Scientist: The target is a bacterial AAA+ ATPase domain-containing protein: MPISVFDAISHLEQERYRAVVIHTVPEKSPSMSLFFQKLCKQANGKYLDLLEFFIQSPALSESIDRFSPEKFRGLLIEQSQGRSLLVVDRADFLLDTWRKSERQDFFRFINNQWDSYKDGMKAKLIIGLQTSQEIEALKILDSKDQSRIFRLHDFNDIG

The starting nanobody, numbered sequentially along its chain, is: EVQLLESGGGLVQAGDSLRLSCAASGRSISRYTMGWFRQAPGKEREFVAAIRRNDGSTYYADSVKGRFTISRDNAKNTVYLQMNSLKPEDTAIYYCAASRFNIGGFEDWERYVHYWGQGTQVTVSS

Folding the sequences together gives this model.
């Protein structure tokens, strides 16, 4: 049964670790982008289209092979300042440049290092990605042992 | 910083095959998602095919699926477009394209192309 994304976000406010992944198949990526934009508009969140962010910066574009999980973590902290919600869309192009161990480092960060007890990480964080075996194998849980990894179709449309 | 040079264009008859080549210099094509676009007279440039930098996944416009095949040879630093069962509507200037980003699928990736070739003319007569 589909659920409200607003209910899921409200639940995150009760959690220490407030990062989640929402994923979908490549064919539904435009639908997910529209979903994220509507979510940010209604929840007063910040929408970050990462692919656009990179193309608009020649320096980032030229150095993409050196843009490590550590640098992305810093970018996420910076972009979330002063916000209750940050939604990052179209990030696959970056994650796919990383080695498997680097992607694992990033998912550990999502799991228990986006930590609301620390300054600069109090925002709720949504990372949108394309479905993969790696994503489906993730075991990232909330305080009630429920998954923090969602498929787009787990949510009702935003009206 | 990478330079792309297309070759292999020409005049052929409908039903013929033709193979385009894109020779790259300056940097290895393994660092780029490579692709082909085409522009017919009086029309906007349109996506034809791409091959992703990391995993070699291929993507095709619906109008060419099953007839065209993109491939690459990293040792020769060259990307190919094998075009089979050519139709008059395939007539266009074909451009090689490269992107630093690991893009593909449903992105509007023409916007994210960093380097373009000069183009090679393909003309398919009926």
């Amino acid at each position: 049964m589909p659920i409200s994304v607003f209910d899921a976000i409200s639940h995150l406010e009760q959690e220490r670790y407030r990062a989640v992944v929402i994923h979908t198949v490549p064919e539904k990526s435009p639908s997910m982008s529209l979903f994220f934009q509507k979510l940010c508009k209604q929840a007063n969140g910040k929408y970050l289209d990462l692919l656009e962010f990179f193309i608009q910066s020649p320096a980032l574009s030229e150095s993409i092979d050196r843009f490590s999980p550590e640098k992305f973590r810093g970018l996420l902290i910076e972009q979330s300042q002063g916000r209750s919600l940050l939604v990052v869309d179209r990030a696959d192009f970056l994650l796919d440049t990383w080695r498997k161990s680097e992607r694992q480092d990033f998912f550990r960060f999502i799991n228990n290092q986006w930590d609301s007890y620390k300054d600069g990480m109090k925002a709720k964080l949504i990372i949108g990605l394309q479905t993969s075996q790696e994503i489906e194998a993730l075991k990232i849980l909330d305080s009630k042992d429920q998954s923090r990894i969602f498929r787009l179709h787990d949510f009702n449309d935003i009206g | 910083e990478v330079q792309l040079l297309e070759s292999g264009g020409g005049l052929v008859q409908a039903g013929d095959s033709l193979r385009l080549s894109c020779a790259a210099s300056g940097r290895s094509i393994s660092r780029y998602t490579m692709g082909w676009f085409r522009q017919a007279p009086g029309k906007e440039r349109e996506f034809v095919a791409a091959i992703r930098r990391n995993d070699g996944s291929t993507y095709y416009a619906d109008s060419v699926k099953g007839r065209f095949t993109i491939s690459r040879d990293n040792a020769k630093n060259t990307v190919y477009l094998q075009m089979n069962s050519l139709k008059p509507e395939d007539t266009a200037i074909y451009y090689c394209a490269a992107s630093r980003f690991n893009i593909g699928g449903f992105e509007d990736w023409e916007r994210y192309v960093h380097y373009w070739g000069q183009g090679t003319q393909v003309t398919v007569s009926s």

Colleague: All structures and binding effects here are computed predictions, not laboratory measurements.

Scientist: Is the variant with Y112I, in the nanobody's CDR3, worse at binding than the start?

Colleague: Yes, it's predicted to be worse. Tyrosine lies against target L51, E52 and I55 and hydrogen-bonds to E52 and R90. Isoleucine keeps only I55, suggesting the ring's reach and hydroxyl matter.

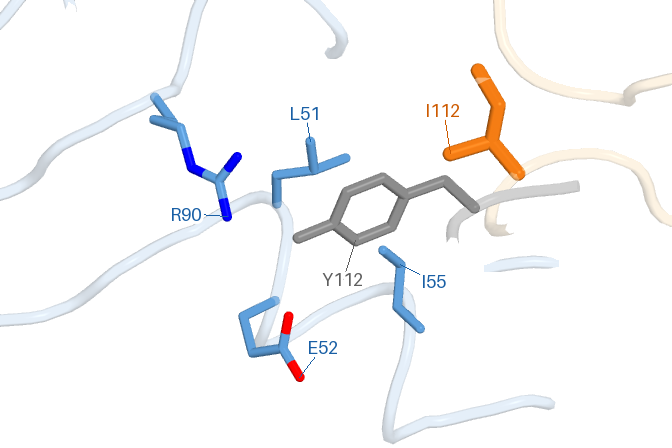
Y112I beside target L51, E52, I55 and R90, with the old side chain gray, the new orange and target residues blue. These views use one predicted model apiece and draw its polar contacts as dashes; the text counts only contacts that most of the models share.

Scientist: Should F101W with N102Y, both in CDR3, raise or lower affinity?

Colleague: They're expected to lower it. Tryptophan keeps phenylalanine's mostly hydrophobic partners, and tyrosine adds target D92 and Q130, but the nanobody shifts and its R100 leaves target E62. The extra bulk may fit poorly, though neither mutation is isolated.

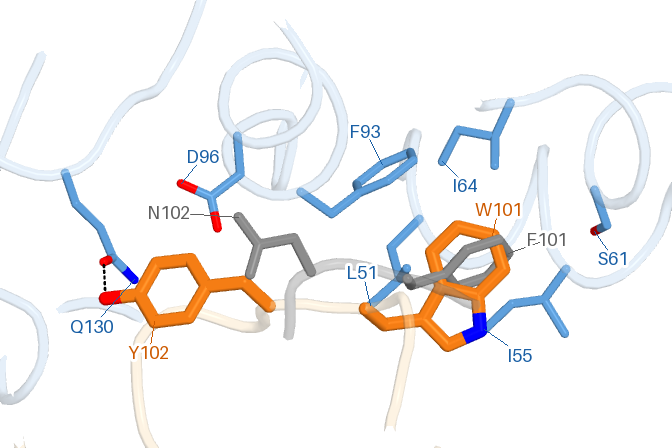
F101W and N102Y with target L51, I55, F93, D96 and Q130.

Scientist: If built, would the CDR3 variant F106D beat the start?

Colleague: Probably not; it's predicted to fall far short. F106 has no stable target contact, yet aspartate leaves no reliable binding arrangement. Contacts don't explain this; perhaps the ring supports the loop.

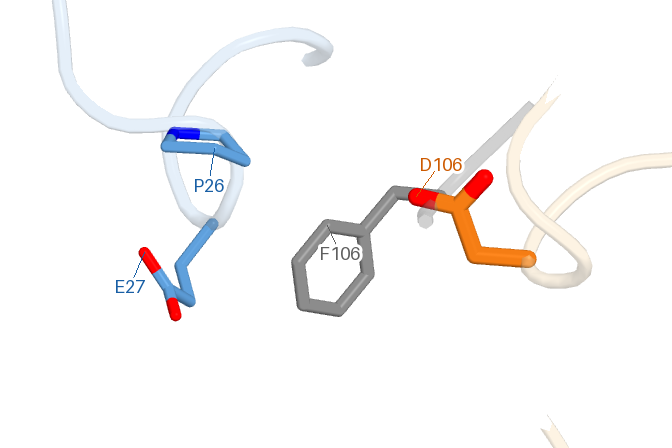
F106D with target P26 and E27.

Scientist: Is the CDR3 variant E107A, R111L and H114F a worse binder?

Colleague: Yes, far worse in the prediction, with no convincing placement on the target. Originally, R111 forms a salt bridge with target E52, H114 rests on target I55, and E107 has no lasting partner. Losing that bridge may contribute, but the effects can't be separated.

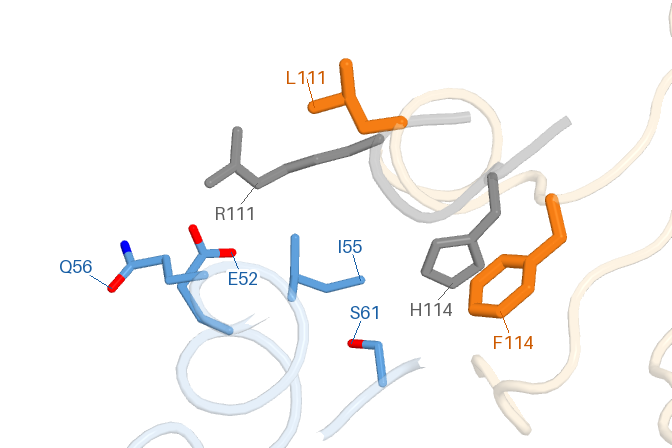
H114F and R111L with target E52, I55, Q56 and S61.

Scientist: Is I103L, also in CDR3, expected to enhance or reduce affinity?

Colleague: It's expected to enhance it, so this becomes the working design. Both side chains sit against target L51, so the contacts don't explain the gain. Moving the branch away from the backbone might suit the loop.

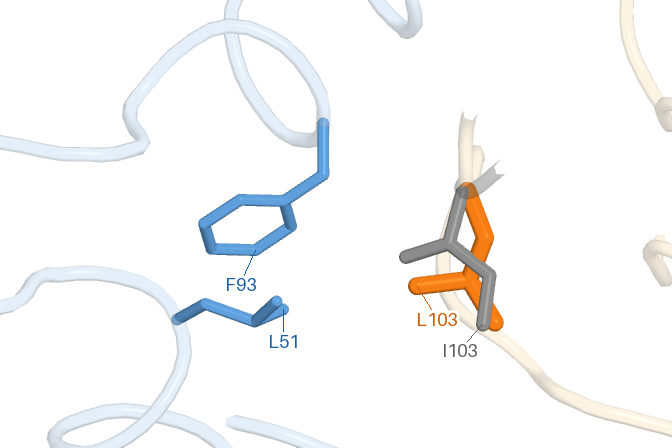
I103L with target L51 and F93.

Scientist: Would an R111K variant outdo that working design?

Colleague: Probably not; its modelled binding is weaker. Lysine preserves the salt bridge to target E52 but loses arginine's packing against it. Charge alone apparently doesn't replace the broad, flat end of arginine.

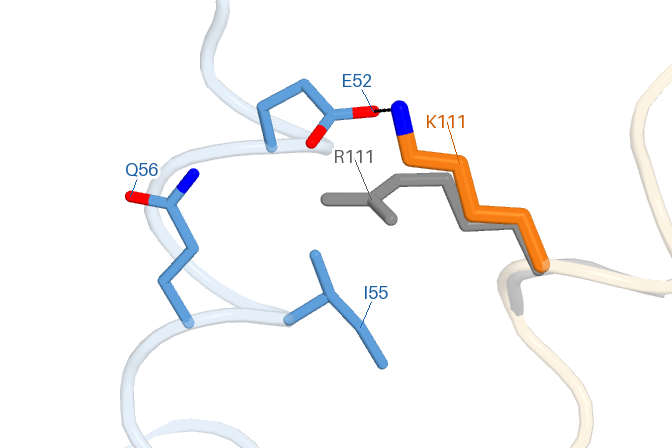
R111K with target E52, I55 and Q56.

Scientist: Does F106Y make binding worse?

Colleague: No, they're predicted to be comparable, and F106 stays. Tyrosine grazes target P26, where phenylalanine has no steady partner. Compared with aspartate, that fits a preference for an aromatic ring.

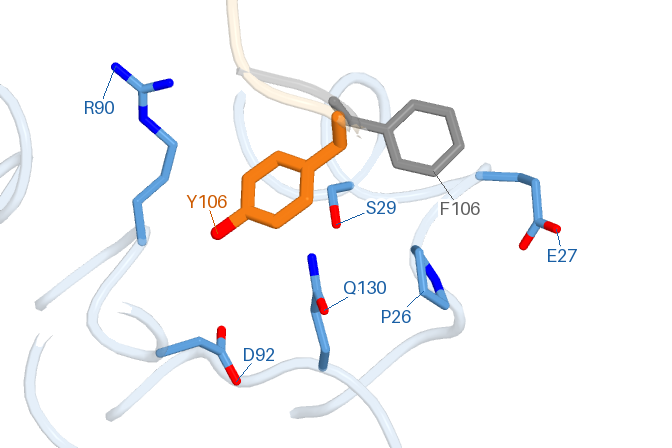
F106Y with target P26, E27, R90 and D92.

Scientist: Do S99I, F106Y and V113Y together, all in CDR3, strengthen or weaken binding?

Colleague: They're expected to strengthen it, and all join the working design. None of these positions had a steady contact. Now Y106 lies against target L51 and R90, I99 brushes target I55, and Y113 still has none. Nanobody Y32 also engages target E62, while nanobody N54 and N102 let go of target D96. Since F106Y alone is neutral, the gain seems to need at least one companion mutation.

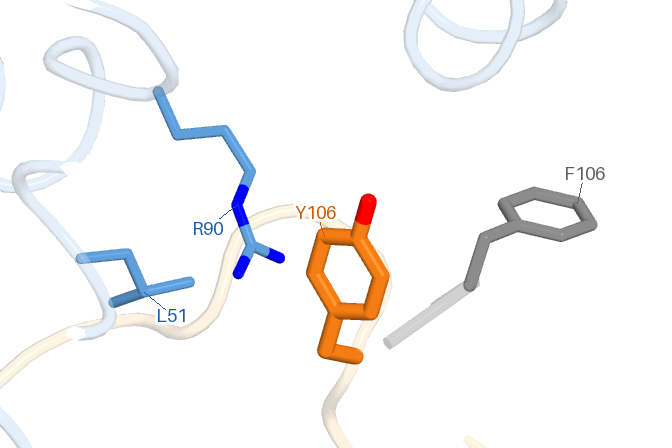
F106Y with target L51 and R90, the old binder overlaid on the new pose.

Scientist: Assuming the CDR3 variant G104L, Y106E and H114D were built, would it bind better?

Colleague: Probably not; the prediction is far worse. Glycine only skims target Q130, whereas leucine reaches target D92, F93 and D96. But E106 trades tyrosine's packing for a salt bridge with target R90, and D114 loses histidine's hold on target I55 and P58. Adding acids against an already acidic surface may also hurt.

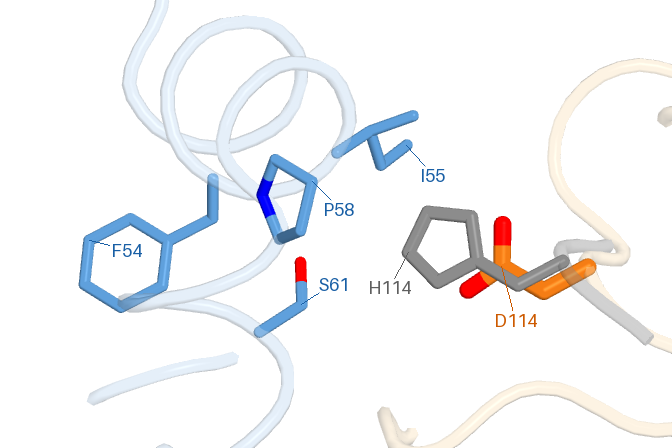
H114D with target F54, I55, P58 and S61.

Scientist: Is binding worse with R31S in CDR1, R53K in CDR2 and R111H?

Colleague: Yes, it's computed to be worse. R31 and R53 both form salt bridges with target D65, and neither replacement does, even positively charged lysine. H111 gives up the bridge to target E52 and just grazes I55. The lost charge pairs plausibly outweigh a new one between nanobody R27 and target E62.

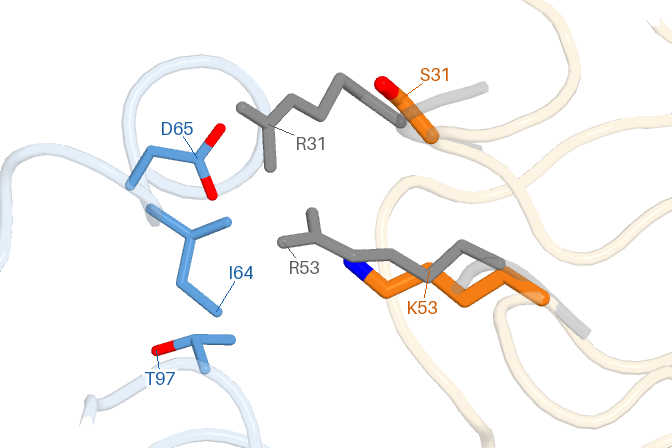
R53K and R31S with target I64, D65 and T97.

Scientist: Would N102I with H114Y enhance or reduce affinity?

Colleague: A large reduction is expected. Position 102 stays marginal, brushing target F93 and now D96. Y114 keeps histidine's packing and backbone hydrogen bond with target I55, but exchanges P58 for S61. Nanobody Y32 also loses its packing against target E62. These modest changes don't readily explain so large a drop.

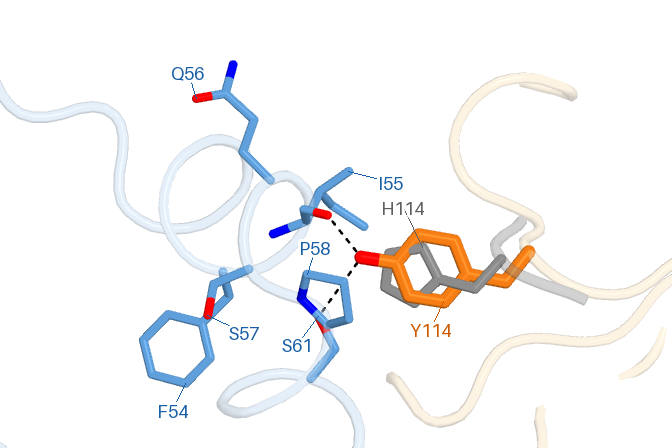
H114Y with target I55, P58 and S61.

Scientist: Would a variant carrying Y112D and H114S beat the working design?

Colleague: Probably not; it's modelled as far weaker. D112 forms a salt bridge with target R90 but abandons tyrosine's contacts with L51, I55 and E52. Serine hardly reaches target I55, which histidine grips. The nanobody shifts, and its CDR1 loses contacts with target E62 and D65. Small polar residues seem to cover this hydrophobic patch poorly.

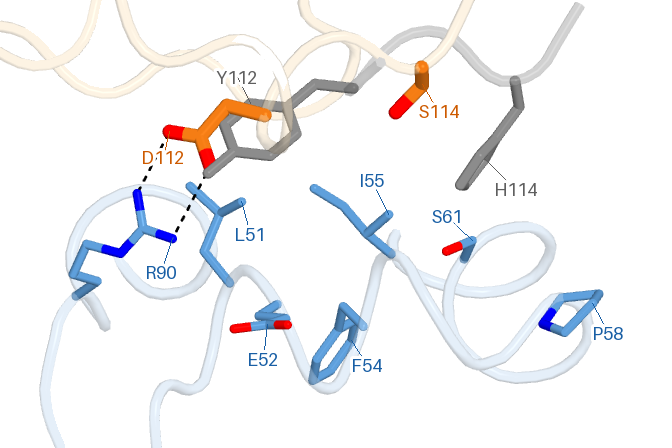
Y112D and H114S with target L51, E52, I55, P58 and R90.

Scientist: Is the variant with R27M in CDR1, plus F101Y and N102S, worse at binding?

Colleague: Yes, predicted to be far worse, without a dependable bound structure. Beforehand, R27 and N102 only brush the target, while F101 nestles among target L51, F54, I55, S61, I64 and F93. With no new contacts to compare, no single mutation can be blamed.

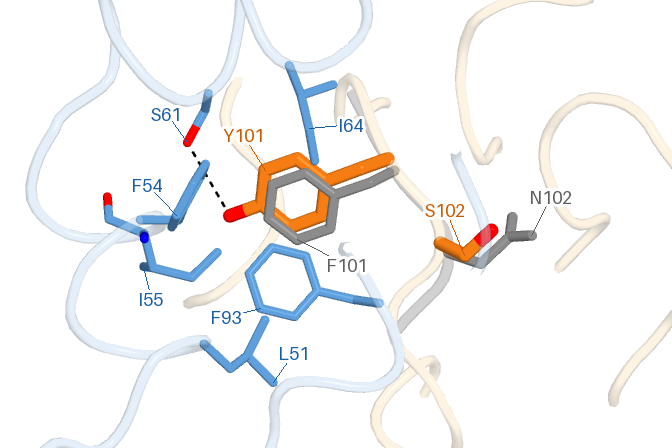
F101Y and N102S with target L51, F54, I55, S61, I64 and F93.

Scientist: Should T33A in CDR1, together with G104L, raise or lower affinity?

Colleague: They're expected to raise it, and both enter the working design. Position 33 has no stable contact either way. Unlike glycine, L104 rests against target D92 and D96, and its backbone hydrogen-bonds to target Q130. Nanobody N102 gains a hydrogen bond to target D96, and nanobody R100 reaches target I64. Leucine may fill unused space, though T33A could contribute. The earlier loss with G104L therefore probably reflects its companions.

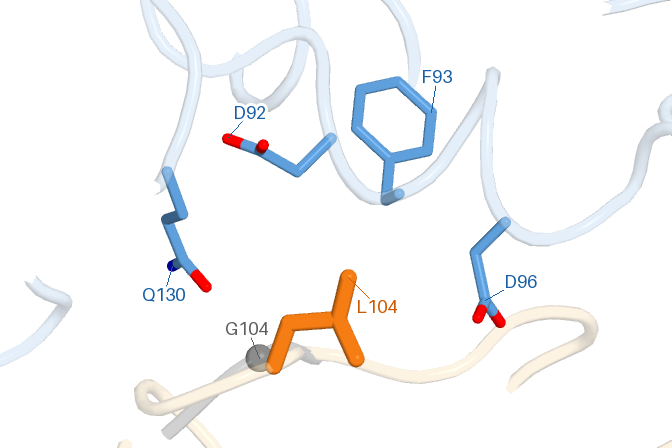
G104L with target D92, F93, D96 and Q130.

Scientist: If F101Y alone were built into that design, would it bind better?

Colleague: Probably not; they're predicted to be even, so F101 stays. Tyrosine keeps most of the ring's contacts and adds a hydrogen bond to target S61, but loses L51, perhaps an even trade. This suggests the hydroxyl alone doesn't account for the drop alongside R27M and N102S, although the background differs.

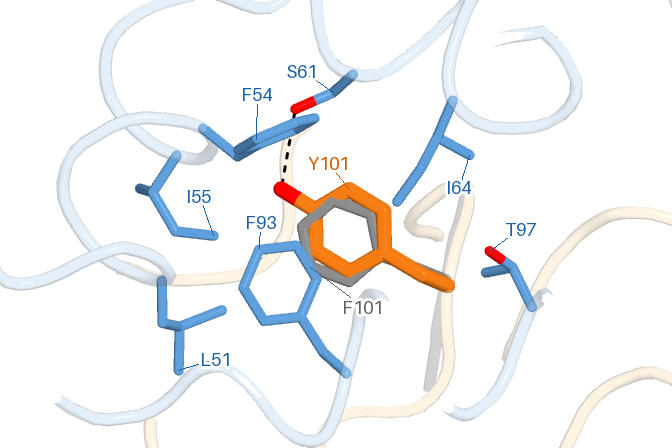
F101Y with target L51, F54, I55, S61, I64 and F93.

Scientist: Which design is best overall?

Colleague: The one carrying T33A, S99I, I103L, G104L, F106Y and V113Y. It's predicted to bind far better than the start, with a confidently modelled interface: EVQLLESGGGLVQAGDSLRLSCAASGRSISRYAMGWFRQAPGKEREFVAAIRRNDGSTYYADSVKGRFTISRDNAKNTVYLQMNSLKPEDTAIYYCAAIRFNLLGYEDWERYYHYWGQGTQVTVSS

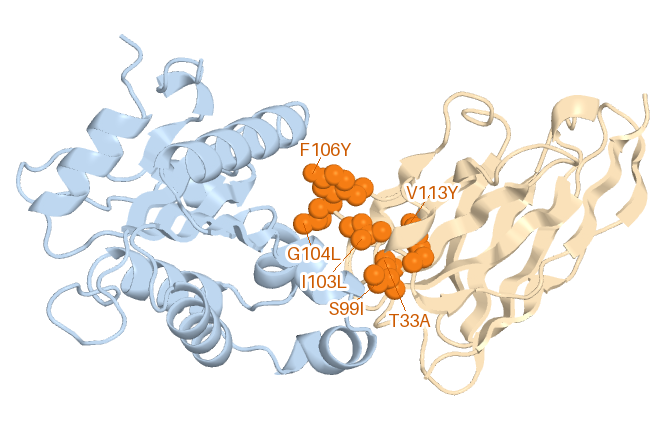
The final complex, with the target pale blue, the binder pale orange and side chains that differ from the start as orange spheres.

Scientist: What does this target want from a binder?

Colleague: The predictions favor rings over the target's hydrophobic patch around L51 and I55: phenylalanine or tyrosine at nanobody 101, tyrosines at 106 and 112, and histidine at 114, though that one is only ever changed in combination. They also favor leucine at 103 and, alongside T33A, at 104. Around that core, nanobody arginines 31, 53, 100 and 111 pair with the target's acidic E52, E62 and D65, while nanobody Y32 and Y115 hydrogen-bond to target E62.

They argue against shortening the arginine at 111, or those at 31 and 53 along with it, and against removing the ring at 112. Acids at 106, 112 or 114 appear only in much poorer variants, even when a salt bridge to target R90 forms.